# A minibinder against the Ceetrepovirus minor tail protein

Target, the minor tail protein from Ceetrepovirus: MNIEIREADGFEPDGAPYWKAGNSNPRVVARDGGIYFVDIPLPVKDTETAREVFSASLSAAAFLQRDGDL

Starting binder: SAETLTIDLDFLAALIEEVDDADEDPDEADVDELDDVLDRLDEDDSPEDRRRALALMFRILSYPPKSGGGNKKIVRLMVKYLNIIRRRAAQ

This is the structural model for those sequences.
């Protein structure tokens, strides 16, 4: 099964990039060297959401690595 | 541009049920175990360590810290994971 590490889907009002983790509002935000979840139902209860959260989180981590926030 | 990783996610359904049933939040021991698993994976690639790393990352991600400070530790470990997988894909 493939997971995509991808470019940001958009930006929060303050300029922080985000990656969608589901339909509509669920997303992962990279800010201040950390990963933040917005509107993600926790704990995650289905495999499709889990895949999307994982893909978005890995994409955010990859962004933070490139931005020098290790 | 996109980077595609092949990851075995078929076991995620079982992990989700285990996390959903657990009463305990992840703690520093889970973070330390993930770091140890990643060290083993970096040294000797195995399907068991790949799955254990994914399980621990998913467990930690499913219970983000209320303060936000702990998100930085998971980021470093996720980057460590990515670097291992990227290096092996390049071989």
């Amino acid at each position: 099964m493939n997971i995509e590490i991808r470019e940001a889907d958009g930006f929060e009002p303050d300029g922080a990039p985000y990656w969608k983790a589901g339909n509509s509002n669920p997303r992962v935000v990279a800010r201040d060297g950390g990963i933040y979840f917005v509107d993600i139902p926790l704990p995650v209860k289905d495999t499709e959401t889990a895949r999307e959260v994982f893909s978005a989180s890995l994409s955010a981590a990859a962004f933070l690595q490139r931005d020098g926030d290790l | 541009s996109a980077e595609t990783l092949t990851i075995d996610l078929d076991f995620l359904a079982a992990l989700i049920e285990e996390v959903d049933d657990a009463d305990e939040d992840p703690d520093e021991a889970d973070v330390d175990e993930l770091d140890d698993v990643l060290d083993r994976l970096d040294e000797d690639d195995s399907p068991e360590d790949r799955r254990r790393a994914l399980a621990l990352m998913f467990r930690i991600l499913s219970y983000p810290p209320k303060s936000g400070g702990g998100n930085k530790k998971i980021v470093r470990l996720m980057v460590k994971y990515l670097n291992i997988i990227r290096r092996r894909a390049a071989q």

All structures and effects on binding described here are computed, and none has been tested in an experiment.

## The binder's strand and helices 1 and 4

The mutant T6D+N71R scores above the starting design and becomes the reference. In the binder's strand, T6 hydrogen-bonds to target N2, whereas D6 bonds to the backbone of target M1. In helix 4, N71 only grazes target G34 and I35, but R71 hydrogen-bonds to the I35 backbone and lies against target Y36. Arginine's length and polar tip plausibly suit this strand, although the two changes share the credit.

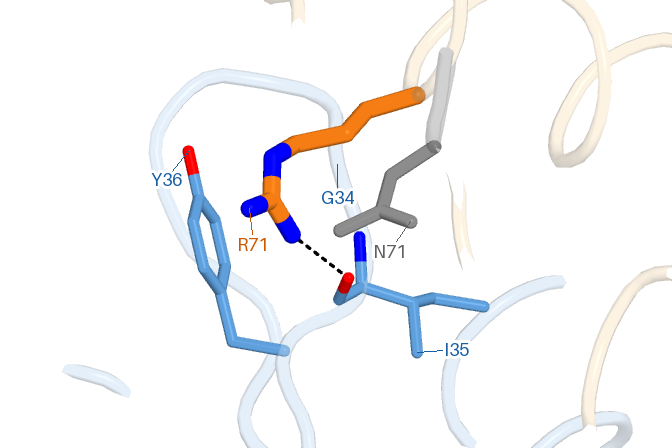
N71R beside target G34, I35 and Y36, with the old side chain in gray, the new one in orange and target residues in blue. Each close-up shows one of several predicted models, with close polar atoms joined by dashes; a bond that most other predictions lack is treated as absent in the text.

E3Q+I16T is predicted to impair binding. Strand position 3 keeps its backbone hydrogen bond to target I5. In helix 1, I16 rests on target K45, D46, T47 and A50, of which the smaller, more polar threonine retains only K45. Binder A13 picks up T47, but apparently does not replace the cover that isoleucine provides.

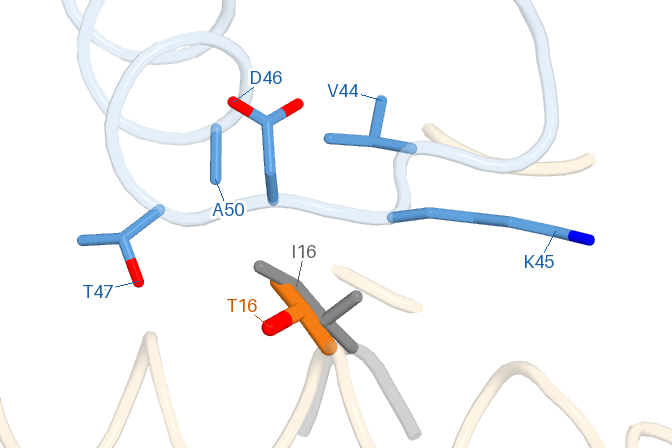
I16T near target V44, K45, D46, T47 and A50.

With E3L+R86G, predicted binding is much weaker. L3 preserves the strand pairing and adds side-chain contact with target I5. G86, however, gives up the hydrogen bond from helix 4 to target Q65. Glycine also tends to loosen helices, making R86G the likelier cause.

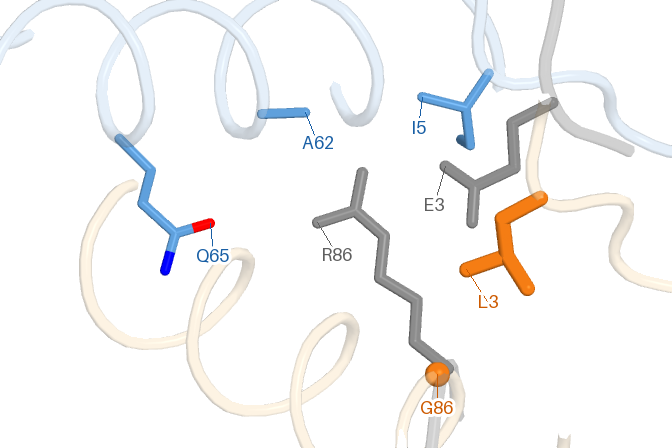
E3L and R86G with target I5, A62 and Q65.

## Helices 3 and 4

F58I+V75L is predicted to destabilize the complex. From helix 3, F58 reaches target V44, A50 and F54, while the shorter I58 makes no lasting contact. In helix 4, L75 keeps valine's partners, target G34, I35, A61 and L64, and adds A60. Nearby contacts rearrange, with binder L61 losing target S57 and binder L82 losing target I5. The missing aromatic ring seems the clearest cost.

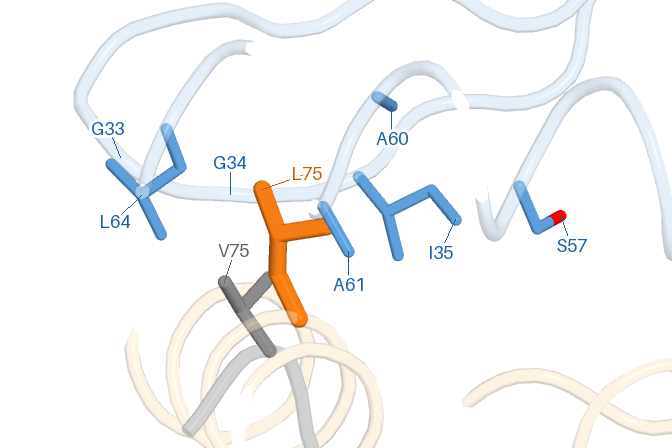
V75L among target G34, I35, A60, A61 and L64.

For K72R+N83D, predicted binding is stronger, and this mutant becomes the reference, carrying T6D+N71R with it. Both changes lie in helix 4. K72 only brushes target D32 and G33, whereas R72 settles against G33, whose lack of a side chain may leave room for arginine's flat tip. D83 hydrogen-bonds to target Q65 just as N83 does. The added contact could explain the gain, but so could the new charge at 83.

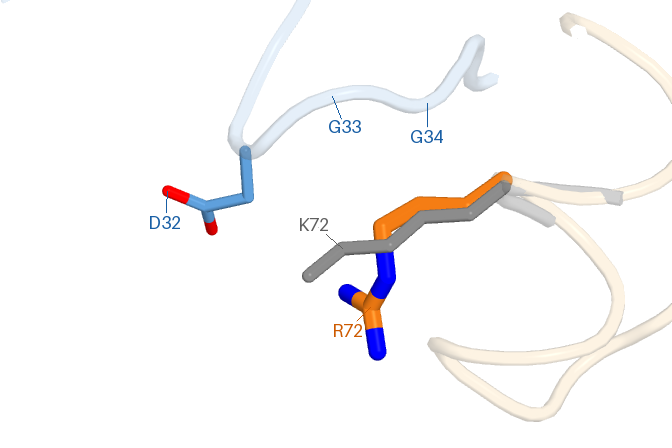
K72R beside target D32, G33 and G34.

## The strand, helix 1 and their neighbors

L5V+M57Q scores below the reference. V5 maintains the strand's backbone bond to target I3, and in helix 3, Q57 meets target F54 more closely than M57 does. Elsewhere, binder I7 gains F54, binder L61 loses target S57, and the binder's loop residue P64 leaves target F37 and L42. The changed residues lose no direct contact, so a smaller strand side chain or a more polar helix residue may be disturbing the fit indirectly.

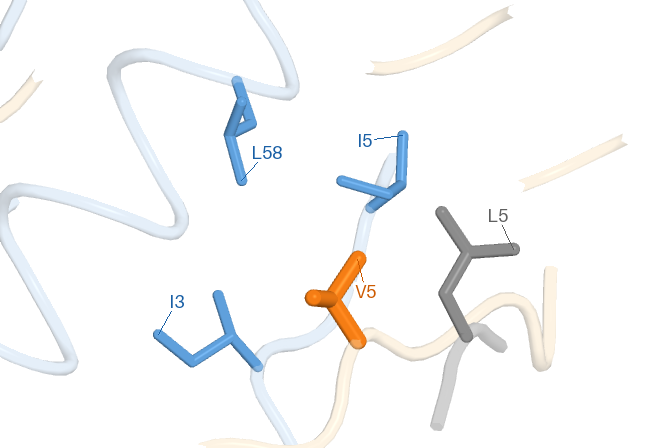
L5V near target I3, I5 and L58.

L12F+D27M leaves predicted binding about the same, and neither change is kept. In helix 1, L12 touches target T47, A50 and R51. Phenylalanine gives up R51 but extends to target M1, I3 and F54, while loop position 27 has no steady target contact with either side chain. Binder P64 loses its contacts and binder R71 rearranges along the target strand. There seems to be room for a ring at 12, yet broader contact brings no net gain here.

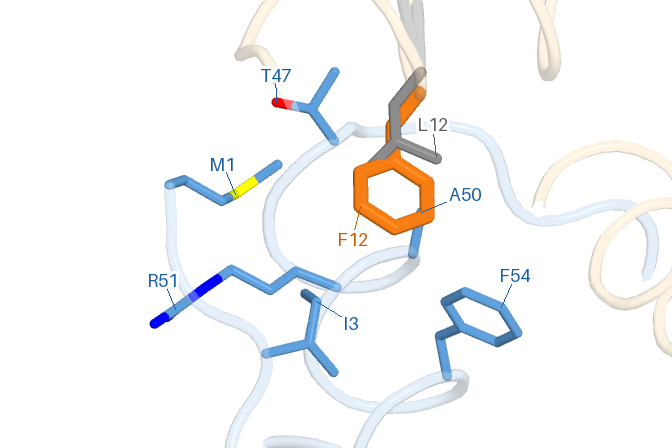
L12F among target M1, I3, T47, A50, R51 and F54.

I16V+S62V is predicted to impair binding. Valine at 16 touches target V44 in place of isoleucine's K45, D46 and T47. In helix 3, S62 skims target L42, P43 and V44, while V62 makes firmer contact with L42. Binder L12 also loses target T47, and P64 loses its partners. Together with the threonine mutant, this suggests that position 16 needs isoleucine's reach, since valine is nonpolar too.

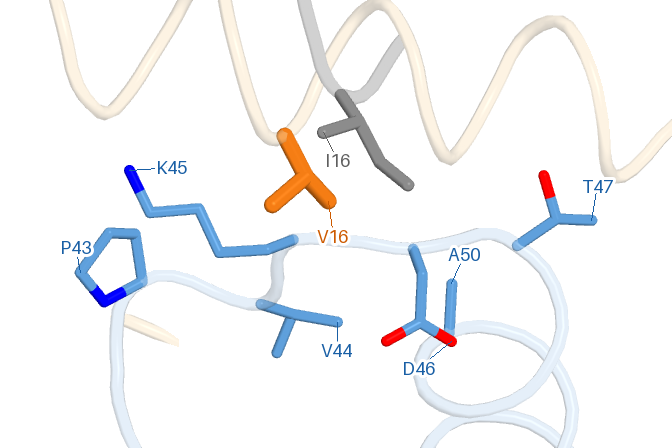
I16V beside the target segment from P43 to T47, and A50.

Predicted binding is weaker with L5Y+I7E. Y5 keeps the strand pairing and adds contact with target I5. In the following loop, E7 still touches target I3 but loses the backbone hydrogen bond that I7 makes to target M1. Binder L12 and P64 shed contacts as well. A charged carboxylate is probably a poor match for these nonpolar neighbors, though tyrosine's bulk may contribute.

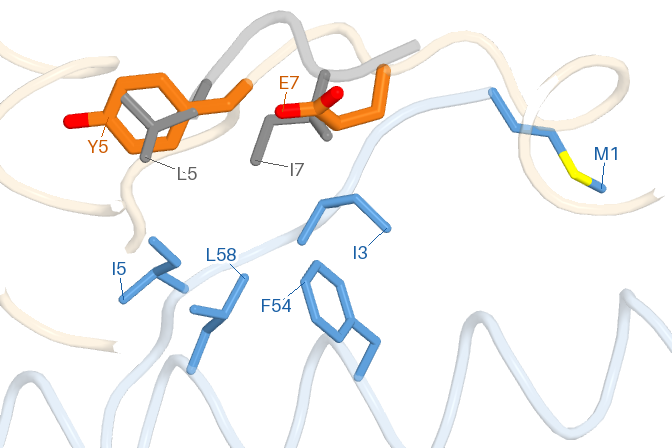
L5Y and I7E with target M1, I3, I5, F54 and L58.

## The binder surface around target F54 and A61

S62V+M78F scores far below the reference. V62 now rests on target P43, which serine only skims. In helix 4, M78 lies along target S57, L58 and A61, whereas F78 misses A61. That small loss hardly accounts for so large a drop. One possibility is that flexible methionine follows the target helix in a way a rigid ring cannot.

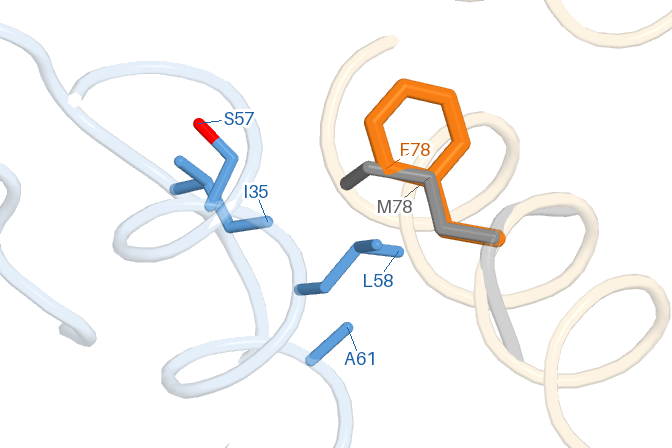
M78F against target I35, S57, L58 and A61.

The mutant E3G+F58Y is predicted to destabilize the complex. G3 retains the backbone bond to target I5 but loses the side-chain contact that E3 makes there in this reference. Y58 hydrogen-bonds to the backbone of target V44 and touches target F54, replacing phenylalanine's packing against V44 and A50. Binder L12 loses target T47, and binder R86 its bond to target Q65. The new hydrogen bond may not repay the cost of taking a hydroxyl out of water, and glycine may loosen the strand.

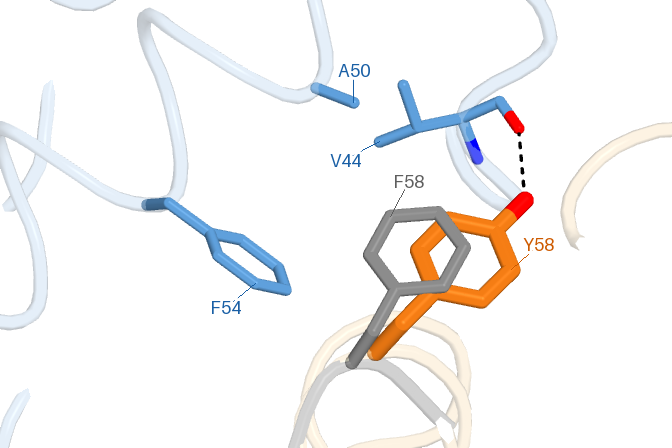
F58Y near target V44, A50 and F54.

L61V+R71I scores below the reference. In helix 3, L61 bridges target F37, F54 and S57, but the shorter valine reaches only F37. I71 touches target G34 and Y36, yet its hydrocarbon side chain cannot supply arginine's hydrogen bond to the target I35 backbone. Binder M78 also slips off target A61. Either change could be responsible.

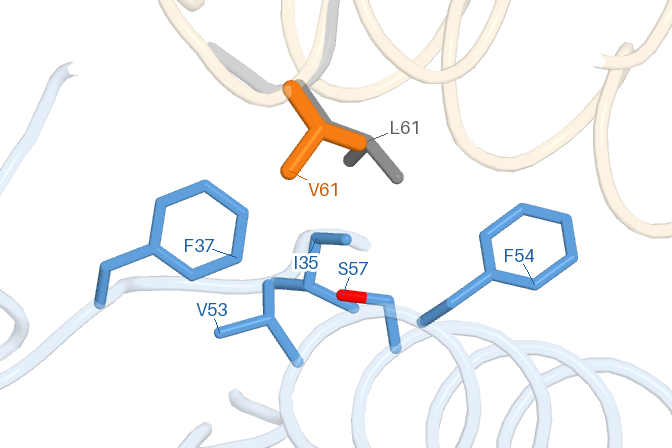
L61V with target I35, F37, V53, F54 and S57.

With I7F+V79I, predicted binding is weaker. The ring at loop position 7 meets target F54, abandoning isoleucine's contact with target I3 and its backbone bond to target M1. In helix 4, I79 keeps target A61 and Q65 but loses L70, which valine touches. Glutamate at 7 also loses the M1 bond, so isoleucine's shape may help hold this stretch of backbone in place.

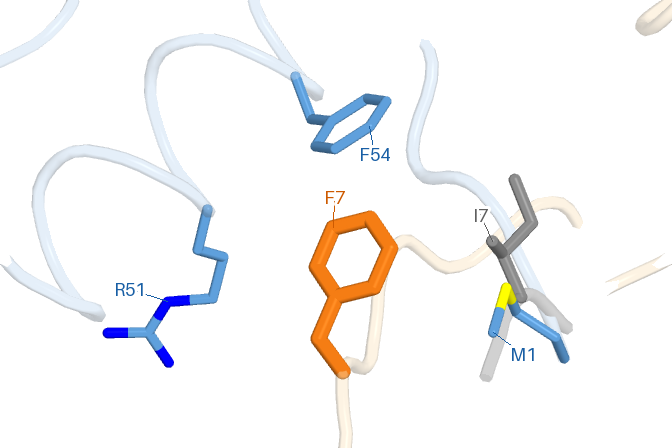
I7F near target M1, R51 and F54, with the old binder laid onto the new pose.

V19L+S62V is predicted to impair binding. In helix 1, V19 grazes target P43, and leucine makes no stable contact despite its extra length. V62 leans on target L42, while binder L12 loses target T47 and A50 and binder P64 loses target F37. Each mutant containing S62V falls behind, which hints that a branched side chain fits poorly here, although the change is never tested alone.

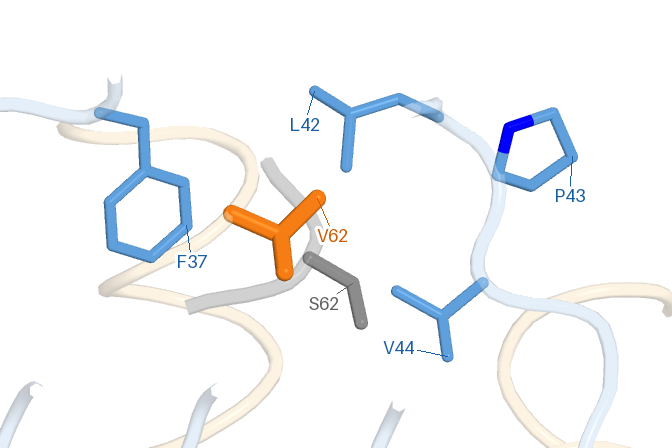
S62V beside target F37, L42, P43 and V44.

## The N terminus and helix 4

S1Q+R71N scores below the reference. Binder position 1 stays at the fringe, with serine or glutamine only brushing the target near I5. Returning to asparagine at 71 removes the hydrogen bond to the target I35 backbone and the contact with target Y36, though binder R72 gains a bond to the backbone of target D32. Since position 1 does so little, this supports a role for R71 in the gain from T6D+N71R.

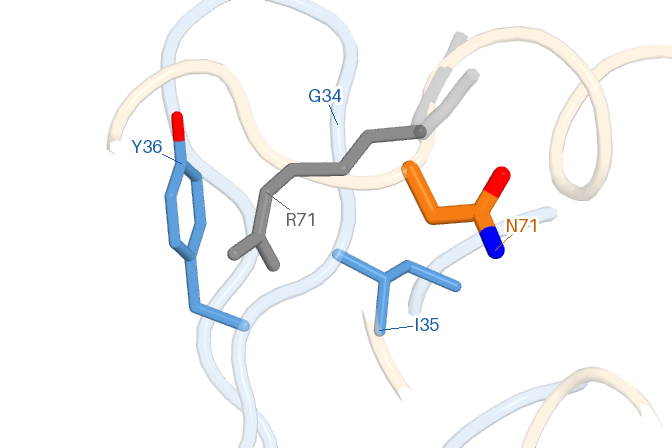
R71N beside target G34, I35 and Y36.

L12A+V75I is predicted to destabilize the complex. Alanine at 12 keeps target T47 but falls short of A50 and R51, and binder I16 loses its own contact with T47. I75 retains target G34, I35, A61 and L64 while losing L70. Helix 1 is probably left underpacked, and the larger side chain at 75 offers no evident compensation.

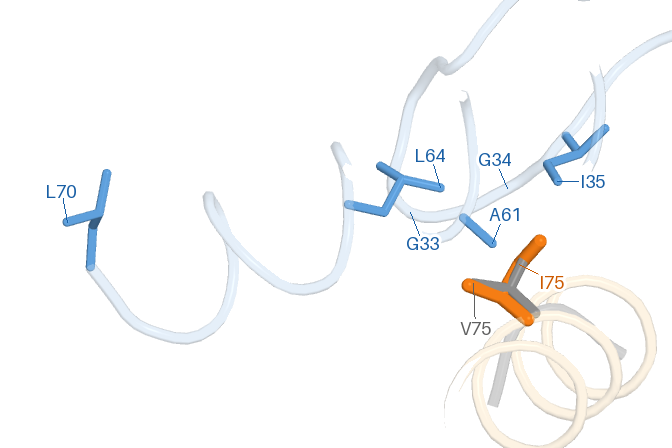
V75I among target G34, I35, A61, L64 and L70.

## What the target wants from a binder

The best design overall carries T6D+N71R+K72R+N83D. It scores above the start, and its interface is predicted with confidence.

Final binder: SAETLDIDLDFLAALIEEVDDADEDPDEADVDELDDVLDRLDEDDSPEDRRRALALMFRILSYPPKSGGGRRKIVRLMVKYLDIIRRRAAQ

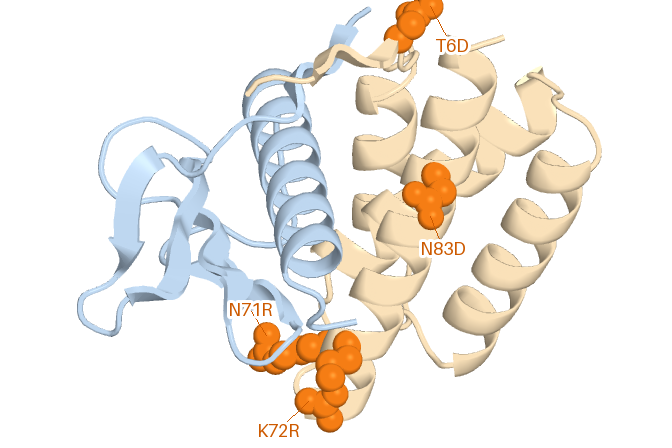
The whole final complex, with the target in pale blue, the binder in pale orange and side chains that differ from the start as orange spheres.

The predictions favor a binder strand that pairs with the target's N-terminal residues, with backbone hydrogen bonds from binder positions 3, 5 and 7 to target I5, I3 and M1. Leucine at 5, aspartate at 6 and isoleucine at 7 make up the preferred combination.

They also favor well-fitted nonpolar side chains across the helices. Binder L12 and I16 cover the region around target T47, with phenylalanine apparently tolerated at 12. Binder F58 meets target V44 and A50, and binder L61 spans target F37, F54 and S57. Binder V75, M78, V79 and L82 line the target helix around L58 and A61.

Around this core, the models prefer long or polar side chains: binder R71 at the target I35 backbone and Y36, binder R72 at target G33, and binder D83 and R86 at target Q65. Binder D20 also forms a salt bridge with target K45, though no mutant probes it.

Because every mutant combines two changes, advice on single positions remains an inference. The predictions argue against smaller side chains at 12, 16, 58 and 61, tyrosine at 58, valine at 62, extra bulk at 75 or 79, and losing the arginine at 71. The largest predicted losses come with the mutants that put a ring at 78 or glycine at 86.